Substitutions in a nanobody directed against HycA

A tryptophan set in a helix is the most distinctive residue of the site considered here, a surface of strands, loops and helices on the bacterial formate hydrogenlyase regulatory protein HycA. The binder is a 126-residue nanobody. Nothing is measured: all structures are computed, and each effect comes from comparing predicted interfaces.

Target sequence: MAVPEIIPIGYEPDYHTDTIGHWEGGQFLGSVVAAFPEGYTHTDDWPAHKRWYAVLHTFDTAGHHLNSRIERTGTDDNHRTAVDAAQERLKQWLDTLPGHRFDDIAIRPFRHEADDVLFGLVIETFEGTEHVELYPNNLGFYEPWDGLYDT

Starting binder: QVQLQESGGGLVAAGGSLRLSCAASGNTSRILIMGWYRQAPGKERELVASILRFGRTNYADSVKGRFTISRDNAKNTVYLAMASLKPEDTAVYYCAAEEDTYGGNGGHLGPDSAYWGQGTQVTVSS

Structure prediction before any mutation:
């Protein structure tokens, strides 16, 4: 199946896409997410390796990626502290976006690697079928391209 | 509630192959990652392999190159193809699945997974 050039992503205030929308400069996609570094294999001390990030991607009005702000705020060893810090940092970054509002967005695929973690909206192929995945959120978008996703 | 049912275990000679299956049923829409743990007598459970819904995999070092995990999303089923089996692969193999959580689970199947199968015995004779 063909992936469209622009991927709709639906605003869901009570689920995973709760920090997306528009601002005077275009669009934004924010999240508080956990990730393991690329290549990580499971160990008994996994909470020290599960990292928390504040993430804010910005895009122009046509959906082209402009910038990413990404900050590691801790690990799952200090879960509450790490999550609270990421949430606070994302709020601070959103406050720098003039006129921001939460609503549906439509953006183009992009990749941004930082801190040994893949971030971005990436076209993937599984058994001959293309879909789009938001990393490291692990949200999958596919036909009918209505902004809904599976996890 | 999600139920996991393993099948495909058994007795096999060293150097042989087996294919394990794990079918998920129930409210499977919240399942993010599935995979396999194993436990040999007197040992702790260890992760063998895991797979995300759209195919990204992770393997224990001890099985890399010999085992392959795969997933059929239409059937809500995960498979473990085991080749070049060794006596040290003898264990009860458990299917596990992890739910979607705030901020995700980082793309890994943890030992505190939400759902576990009842296990299937794999015995590799020398």
């Amino acid at each position: 199946m063909a992936v469209p050039e622009i991927i709709p992503i639906g605003y869901e205030p009570d689920y995973h896409t709760d920090t997306i929308g528009h601002w005077e400069g275009g669009q934004f996609l924010g999240s508080v997410v956990a990730a393991f570094p690329e290549g990580y294999t499971h160990t008994d001390d996994w909470p020290a390796h599960k990292r928390w990030y504040a993430v804010l991607h910005t895009f122009d009005t046509a959906g082209h990626h402009l910038n990413s702000r990404i900050e590691r705020t801790g690990t799952d060893d200090n879960h509450r502290t790490a999550v609270d810090a990421a949430q606070e940092r994302l709020k601070q970054w959103l406050d720098t976006l003039p006129g921001h509002r939460f609503d549906d967005i439509a953006i183009r695929p992009f990749r941004h690697e930082a801190d040994d973690v893949l971030f971005g909206l990436v076209i993937e192929t599984f058994e001959g079928t293309e879909h789009v995945e938001l990393y490291p959120n692990n949200l999958g978008f596919y036909e009918p391209w209505d902004g809904l996703y599976d996890t | 509630q999600v139920q996991l049912q393993e099948s495909g275990g058994g007795l096999v000679a060293a150097g042989g192959s087996l294919r394990l299956s794990c079918a998920a049923s129930g409210n499977t829409s919240r399942i993010l990652i599935m995979g396999w743990y194993r436990q040999a007598p007197g040992k702790e459970r260890e992760l063998v392999a895991s797979i995300l819904r759209f195919g990204r995999t992770n393997y224990a070092d001890s099985v890399k190159g010999r085992f392959t995990i795969s997933r059929d999303n239409a059937k809500n089923t995960v498979y473990l193809a085991m080749a070049s089996l060794k006596p040290e692969d003898t264990a009860v193999y458990y299917c596990a699945a992890e739910e979607d959580t705030y901020g995700g689970n980082g793309g890994h199947l943890g030992p505190d997974s939400a759902y576990w199968g009842q296990g299937t015995q794999v015995t590799v004779s020398s």

Numbering is sequential along each chain rather than by an antibody scheme. Substitutions always refer to the binder, and each variant is built on and compared with the running best, initially the starting design.

1. Taken alone, the Y59W variant is predicted to bind about as tightly as the running best. Tyr59, in CDR2, has no consistent contact with the target, and the larger tryptophan only grazes target Thr41 and His42. The extra ring surface apparently finds little to cover, and the substitution is not kept.

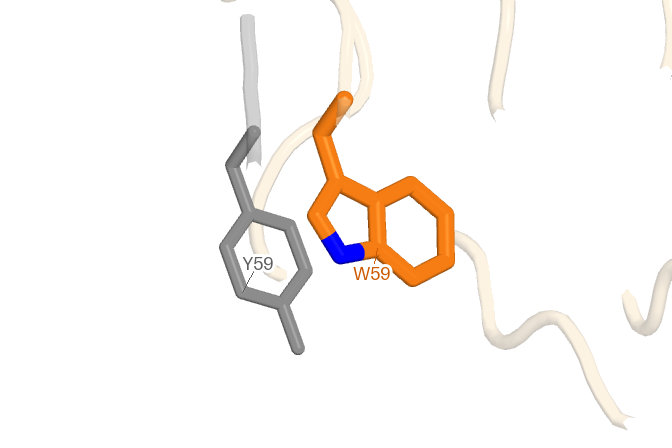
Y59W, with no target residue near enough to draw; close-ups show the old side chain in gray, the new in orange and target residues in blue. Each close-up shows one of several predicted models, with close polar atoms joined by dashes; only those that persist from model to model count as bonds in the text.

2. G104Q seems, by prediction, to hurt binding badly. Gly104, in CDR3, lightly touches target Ala34 and Lys50, whereas the glutamine variant cannot be placed reliably on the target. Glycine needs little room and permits unusual backbone angles, and either property may matter here.

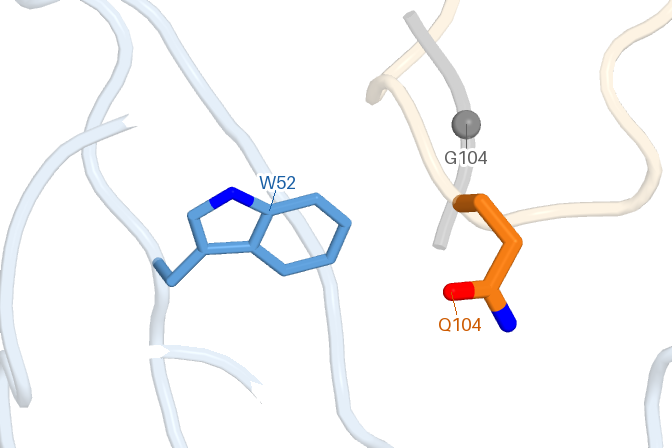
G104Q beside target Trp52.

3. If N58Y is introduced, the predicted verdict is little change. Asn58, in CDR2, brushes target Tyr40. Tyrosine extends that reach to Thr41 and His42 but settles firmly against none of them, which may explain the lack of benefit. Asn58 stays.

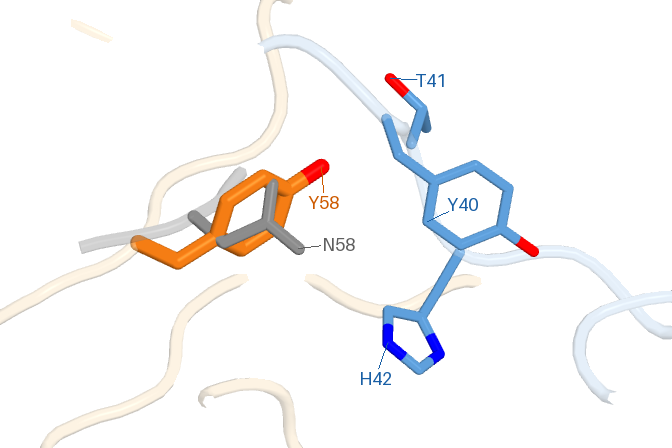
N58Y with target Tyr40, Thr41 and His42.

4. With F54N + G103L + P111V, predicted affinity falls sharply. In the running best, Phe54 of CDR2 lies against target His131, Gly140 and Tyr142. In CDR3, Gly103 forms a backbone-to-backbone hydrogen bond with target Ala34, and Pro111 rests on target His42 and Trp46. The variant has no dependable binding arrangement. Losing an aromatic ring or crowding the backbone bond could be responsible, but the effects cannot be separated.

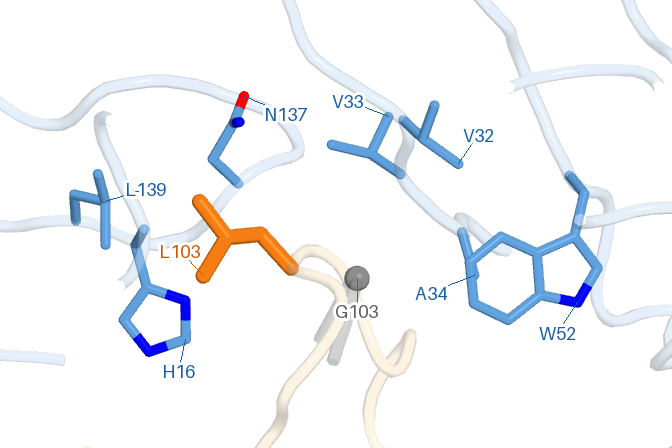
G103L among target His16, Val32, Val33, Ala34, Trp52, Asn137 and Leu139.

5. Following D100E + N105H + D112W, modelled binding is greatly reduced. All three positions are in CDR3. Asp100 hydrogen-bonds to target Tyr15 and His16 and lies against Thr151, while Asn105 skims target Phe36 and Lys50, and Asp112 skims target Trp46. No reliable complex emerges for the variant. A longer acid might misalign the hydrogen bonds, though either new ring could also be at fault.

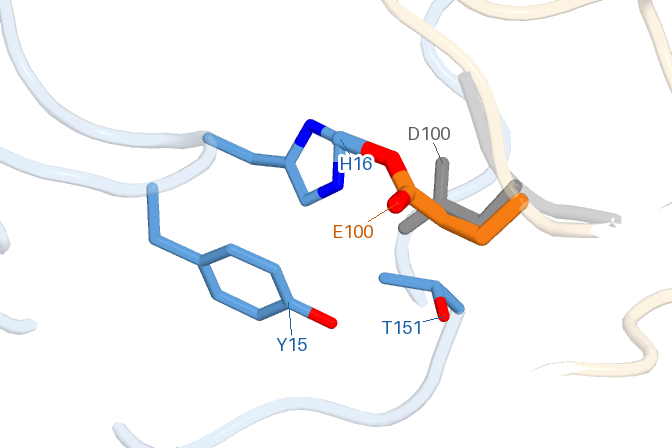
D100E with target Tyr15, His16 and Thr151.

6. Taken alone, the Y102P variant is expected to bind far less tightly than the running best. Tyr102, in CDR3, covers target Val32 and Val83 and hydrogen-bonds to Gln87, suiting a nonpolar patch with a polar rim. Proline has neither the aromatic ring nor the hydroxyl, and it constrains the backbone. Any of these differences could explain why the variant's placement becomes uncertain.

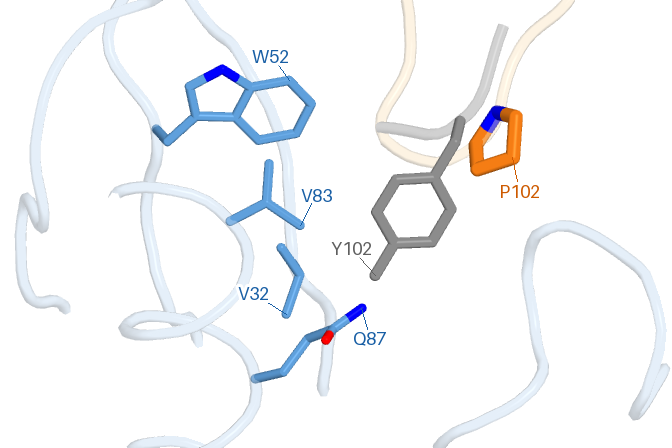
Y102P with target Val32, Trp52, Val83 and Gln87.

7. S29T + L32T + G106I seems to hurt predicted binding severely. In CDR1, Ser29 has no lasting target contact and Leu32 leans on target Thr151. Gly106, in CDR3, passes close to target Ala34, Ala35, Phe36 and Asn138. The variant yields no trustworthy complex. Isoleucine may be too bulky for that passage, but this combination cannot establish the cause.

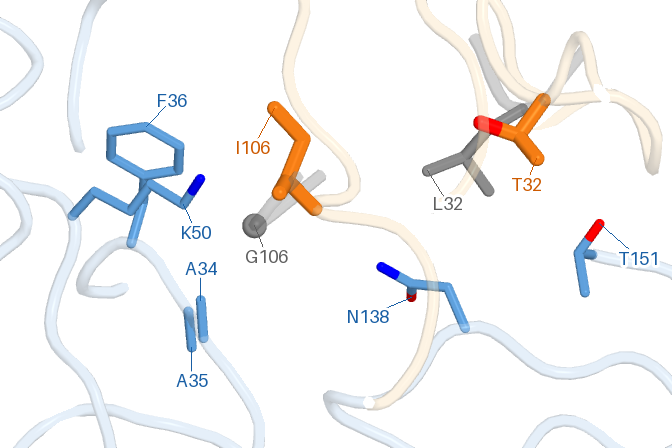
G106I and L32T with target Ala34, Ala35, Phe36, Lys50, Asn138 and Thr151.

8. If G106Y is introduced, the expected verdict is severe impairment. The light contacts of Gly106 give way to a complex that cannot be modelled with confidence, and this time the position is isolated. As with isoleucine, the likely explanation is that the loop needs the small size or flexibility of glycine.

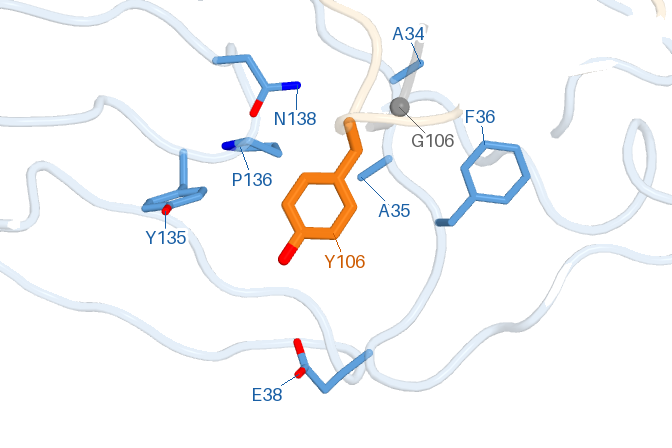
G106Y with target Ala34, Ala35, Phe36, Glu38, Tyr135, Pro136 and Asn138.

9. With L32Q, the predicted affinity of the binder rises. Glutamine lies against target Thr151 as leucine does, and elsewhere binder Arg56 gains a salt bridge with target Glu133. Thr151 is the polar last residue of the target sequence, so a long side chain ending in an amide plausibly suits it better than a hydrocarbon. This variant becomes the running best.

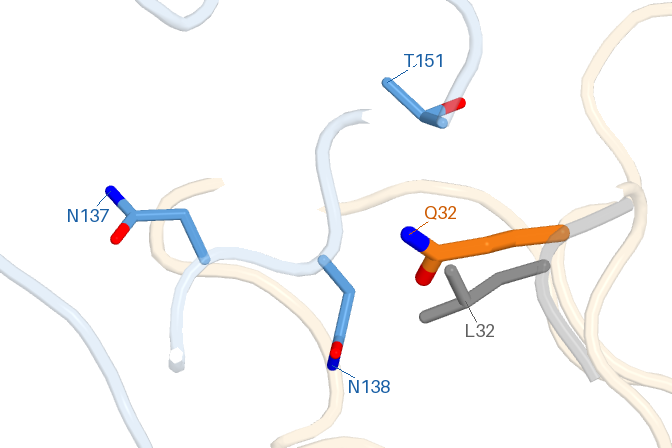
L32Q with target Asn137, Asn138 and Thr151.

10. Following F54P + G106N + G107I, computed binding is much reduced. Phe54 of the running best now covers target His131, Glu133 and Gly140, while Gly106 and Gly107 both skirt target Asn138. The variant has no convincing position on the target. This agrees with the earlier losses on replacing Gly106, although the other substitutions may contribute.

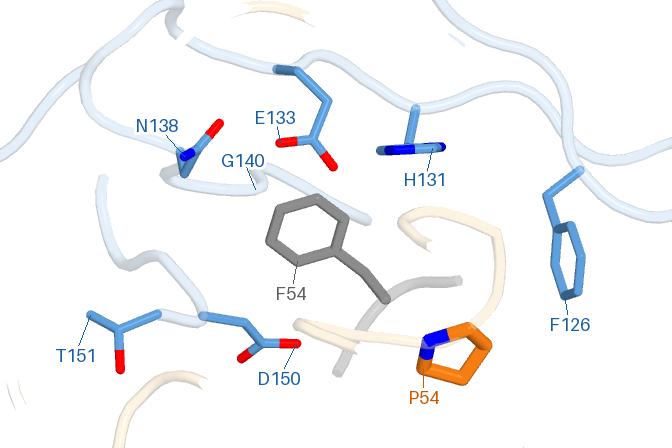
F54P with target Phe126, His131, Glu133, Asn138, Gly140, Asp150 and Thr151.

11. Taken alone, the G110D variant is predicted to bind more tightly than the running best. Gly110, in CDR3, makes no persistent contact, but aspartate reaches target Trp46 and rests against it. Binder Arg53 also gains contact with target Thr151, and framework Glu44 is no longer near the like-charged target Asp44. Both added contact and reduced repulsion may help. G110D is carried forward.

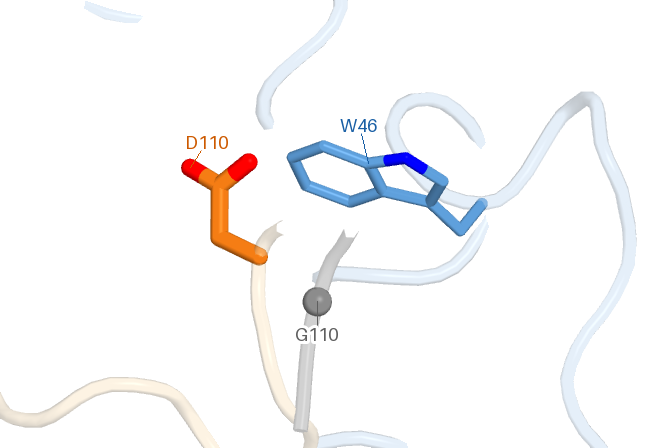
G110D beside target Trp46.

12. T101S seems to hurt binding greatly in the prediction. At this CDR3 position, threonine and serine alike only graze target His16. Binder Tyr102 gains contact with target Trp52, and binder Glu44 again approaches target Asp44. That repulsion may cost something, but the contacts do not explain so large a loss from removing a methyl group.

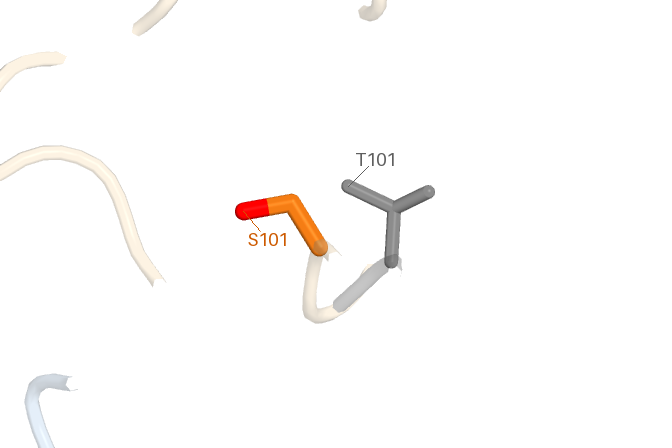
T101S, with no target residue near enough to draw.

13. If P111E is introduced, the computed verdict is essentially no change. Pro111 rests on target Trp46, whereas glutamate finds no steady partner, and binder Asp61 loses a hydrogen bond to target Thr41. These contacts appear dispensable, perhaps because binder Asp110 also meets the tryptophan. The running best is unchanged.

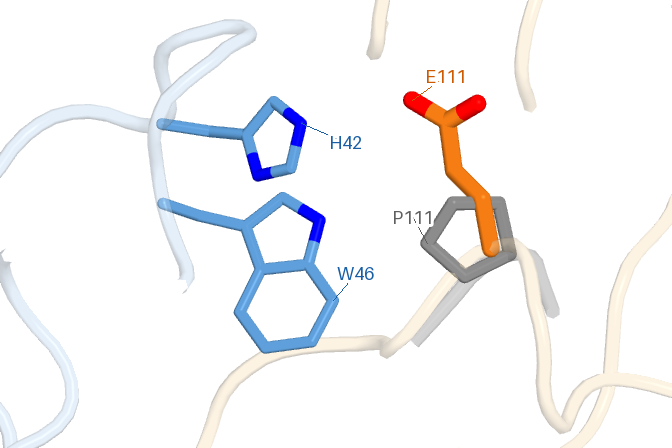
P111E with target His42 and Trp46.

14. With R53Y, predicted affinity falls. Arg53, in CDR2, lies along target Asp150 and Thr151, but tyrosine retains only Asp150, and binder Glu44 again comes near target Asp44. A flexible, positive side chain probably suits this acidic end of the target better than a neutral ring does. Arg53 stays.

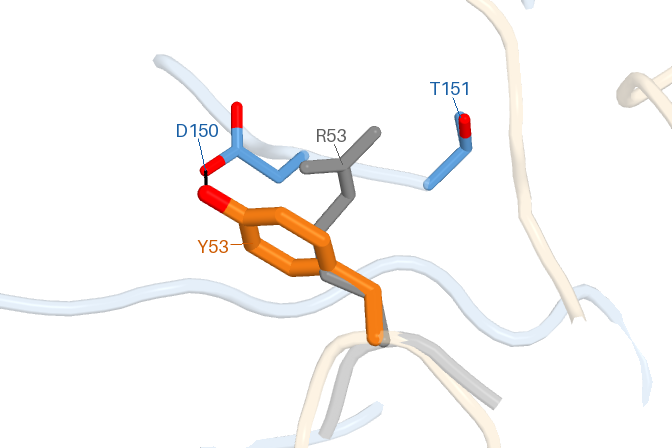
R53Y with target Asp150 and Thr151.

15. Following Y59W + T101S + P111E, modelled binding is enhanced. Where Tyr59 brushes target Thr41, Trp59 forms a backbone-to-backbone hydrogen bond with target His42, and binder His108 gains a hydrogen bond to the same histidine. Ser101 still grazes target His16, and Glu111 gives up the proline's contact with target Trp46. Tried singly, Y59W (in the starting design) and P111E appear neutral and T101S very harmful, so none can take the credit. Together they may seat the binder better around His42, and all three enter the running best.

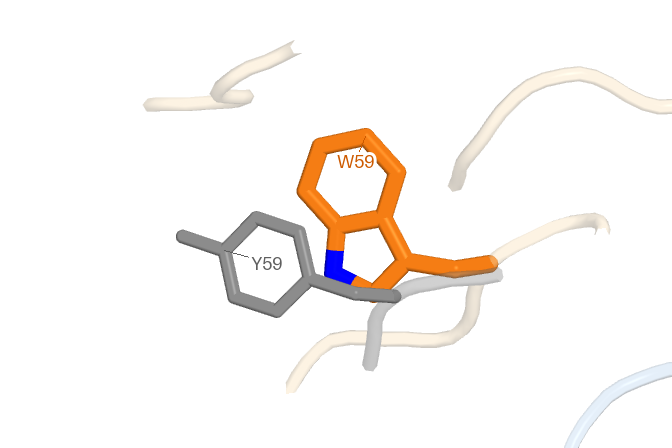
Y59W in the combined variant, with no target residue near enough to draw.

16. Taken alone, the H108L variant is expected to bind far less tightly than the running best. His108, in CDR3, lies against target Phe36 and Trp46 and hydrogen-bonds to His42. Leucine touches Phe36 and Tyr40, but its side chain cannot hydrogen-bond. Binder Asn58 also loses its bond to the His42 backbone, and binder Asp100 and Tyr102 lose close packing with target His16 and Gln87, respectively. The polar ring seems to steady the wider interface, and His108 stays.

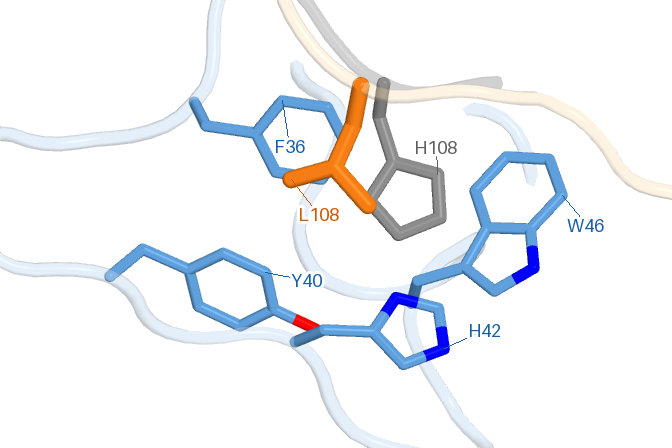
H108L with target Phe36, Tyr40, His42 and Trp46.

The best design overall is variant 15, which carries L32Q + Y59W + T101S + G110D + P111E. Its interface is modelled with confidence, and it is predicted to bind far better than the starting design.

Final binder: QVQLQESGGGLVAAGGSLRLSCAASGNTSRIQIMGWYRQAPGKERELVASILRFGRTNWADSVKGRFTISRDNAKNTVYLAMASLKPEDTAVYYCAAEEDSYGGNGGHLDEDSAYWGQGTQVTVSS

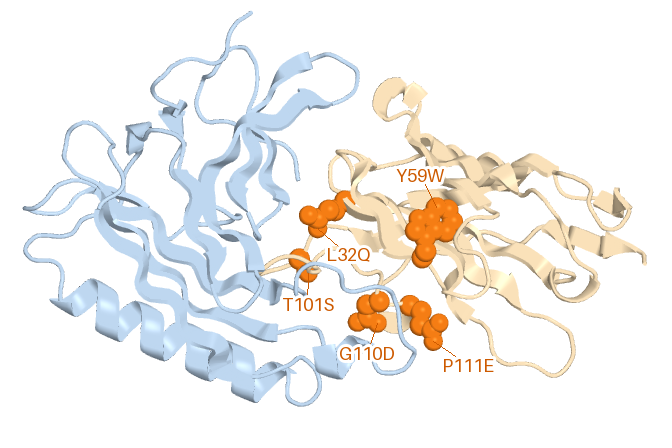
The whole final complex, with the target in pale blue, the binder in pale orange and side chains that differ from the start as orange spheres.

Against HycA, the predictions favor a CDR3 that combines rings with hydrogen-bonding groups. Binder Tyr102 covers target Val32 and Val83 while bonding to Gln87, and binder His108 meets target Phe36 and Trp46 while bonding to His42. The short Asp110 side chain adds contact with Trp46, and binder Asn58 and Trp59 hydrogen-bond to the His42 backbone.

At the target's C-terminal end, the predictions favor polar partners. Binder Gln32 bonds to the Thr151 backbone, Arg53 lies along target Asp150 and Thr151, and Asp100 bonds to target Tyr15, His16 and Thr151. Asp100, Phe54 against target His131 and Gly140, and Gly103 bonded to target Ala34 all belong to the final interface, although none is tested alone.

The predictions argue against large side chains at binder positions 104 and 106, proline at 102, leucine at 108, tyrosine at 53 and, more tentatively, bringing binder Glu44 near target Asp44. They favor Ser101 only in the company of Trp59 and Glu111, so that set is best kept together.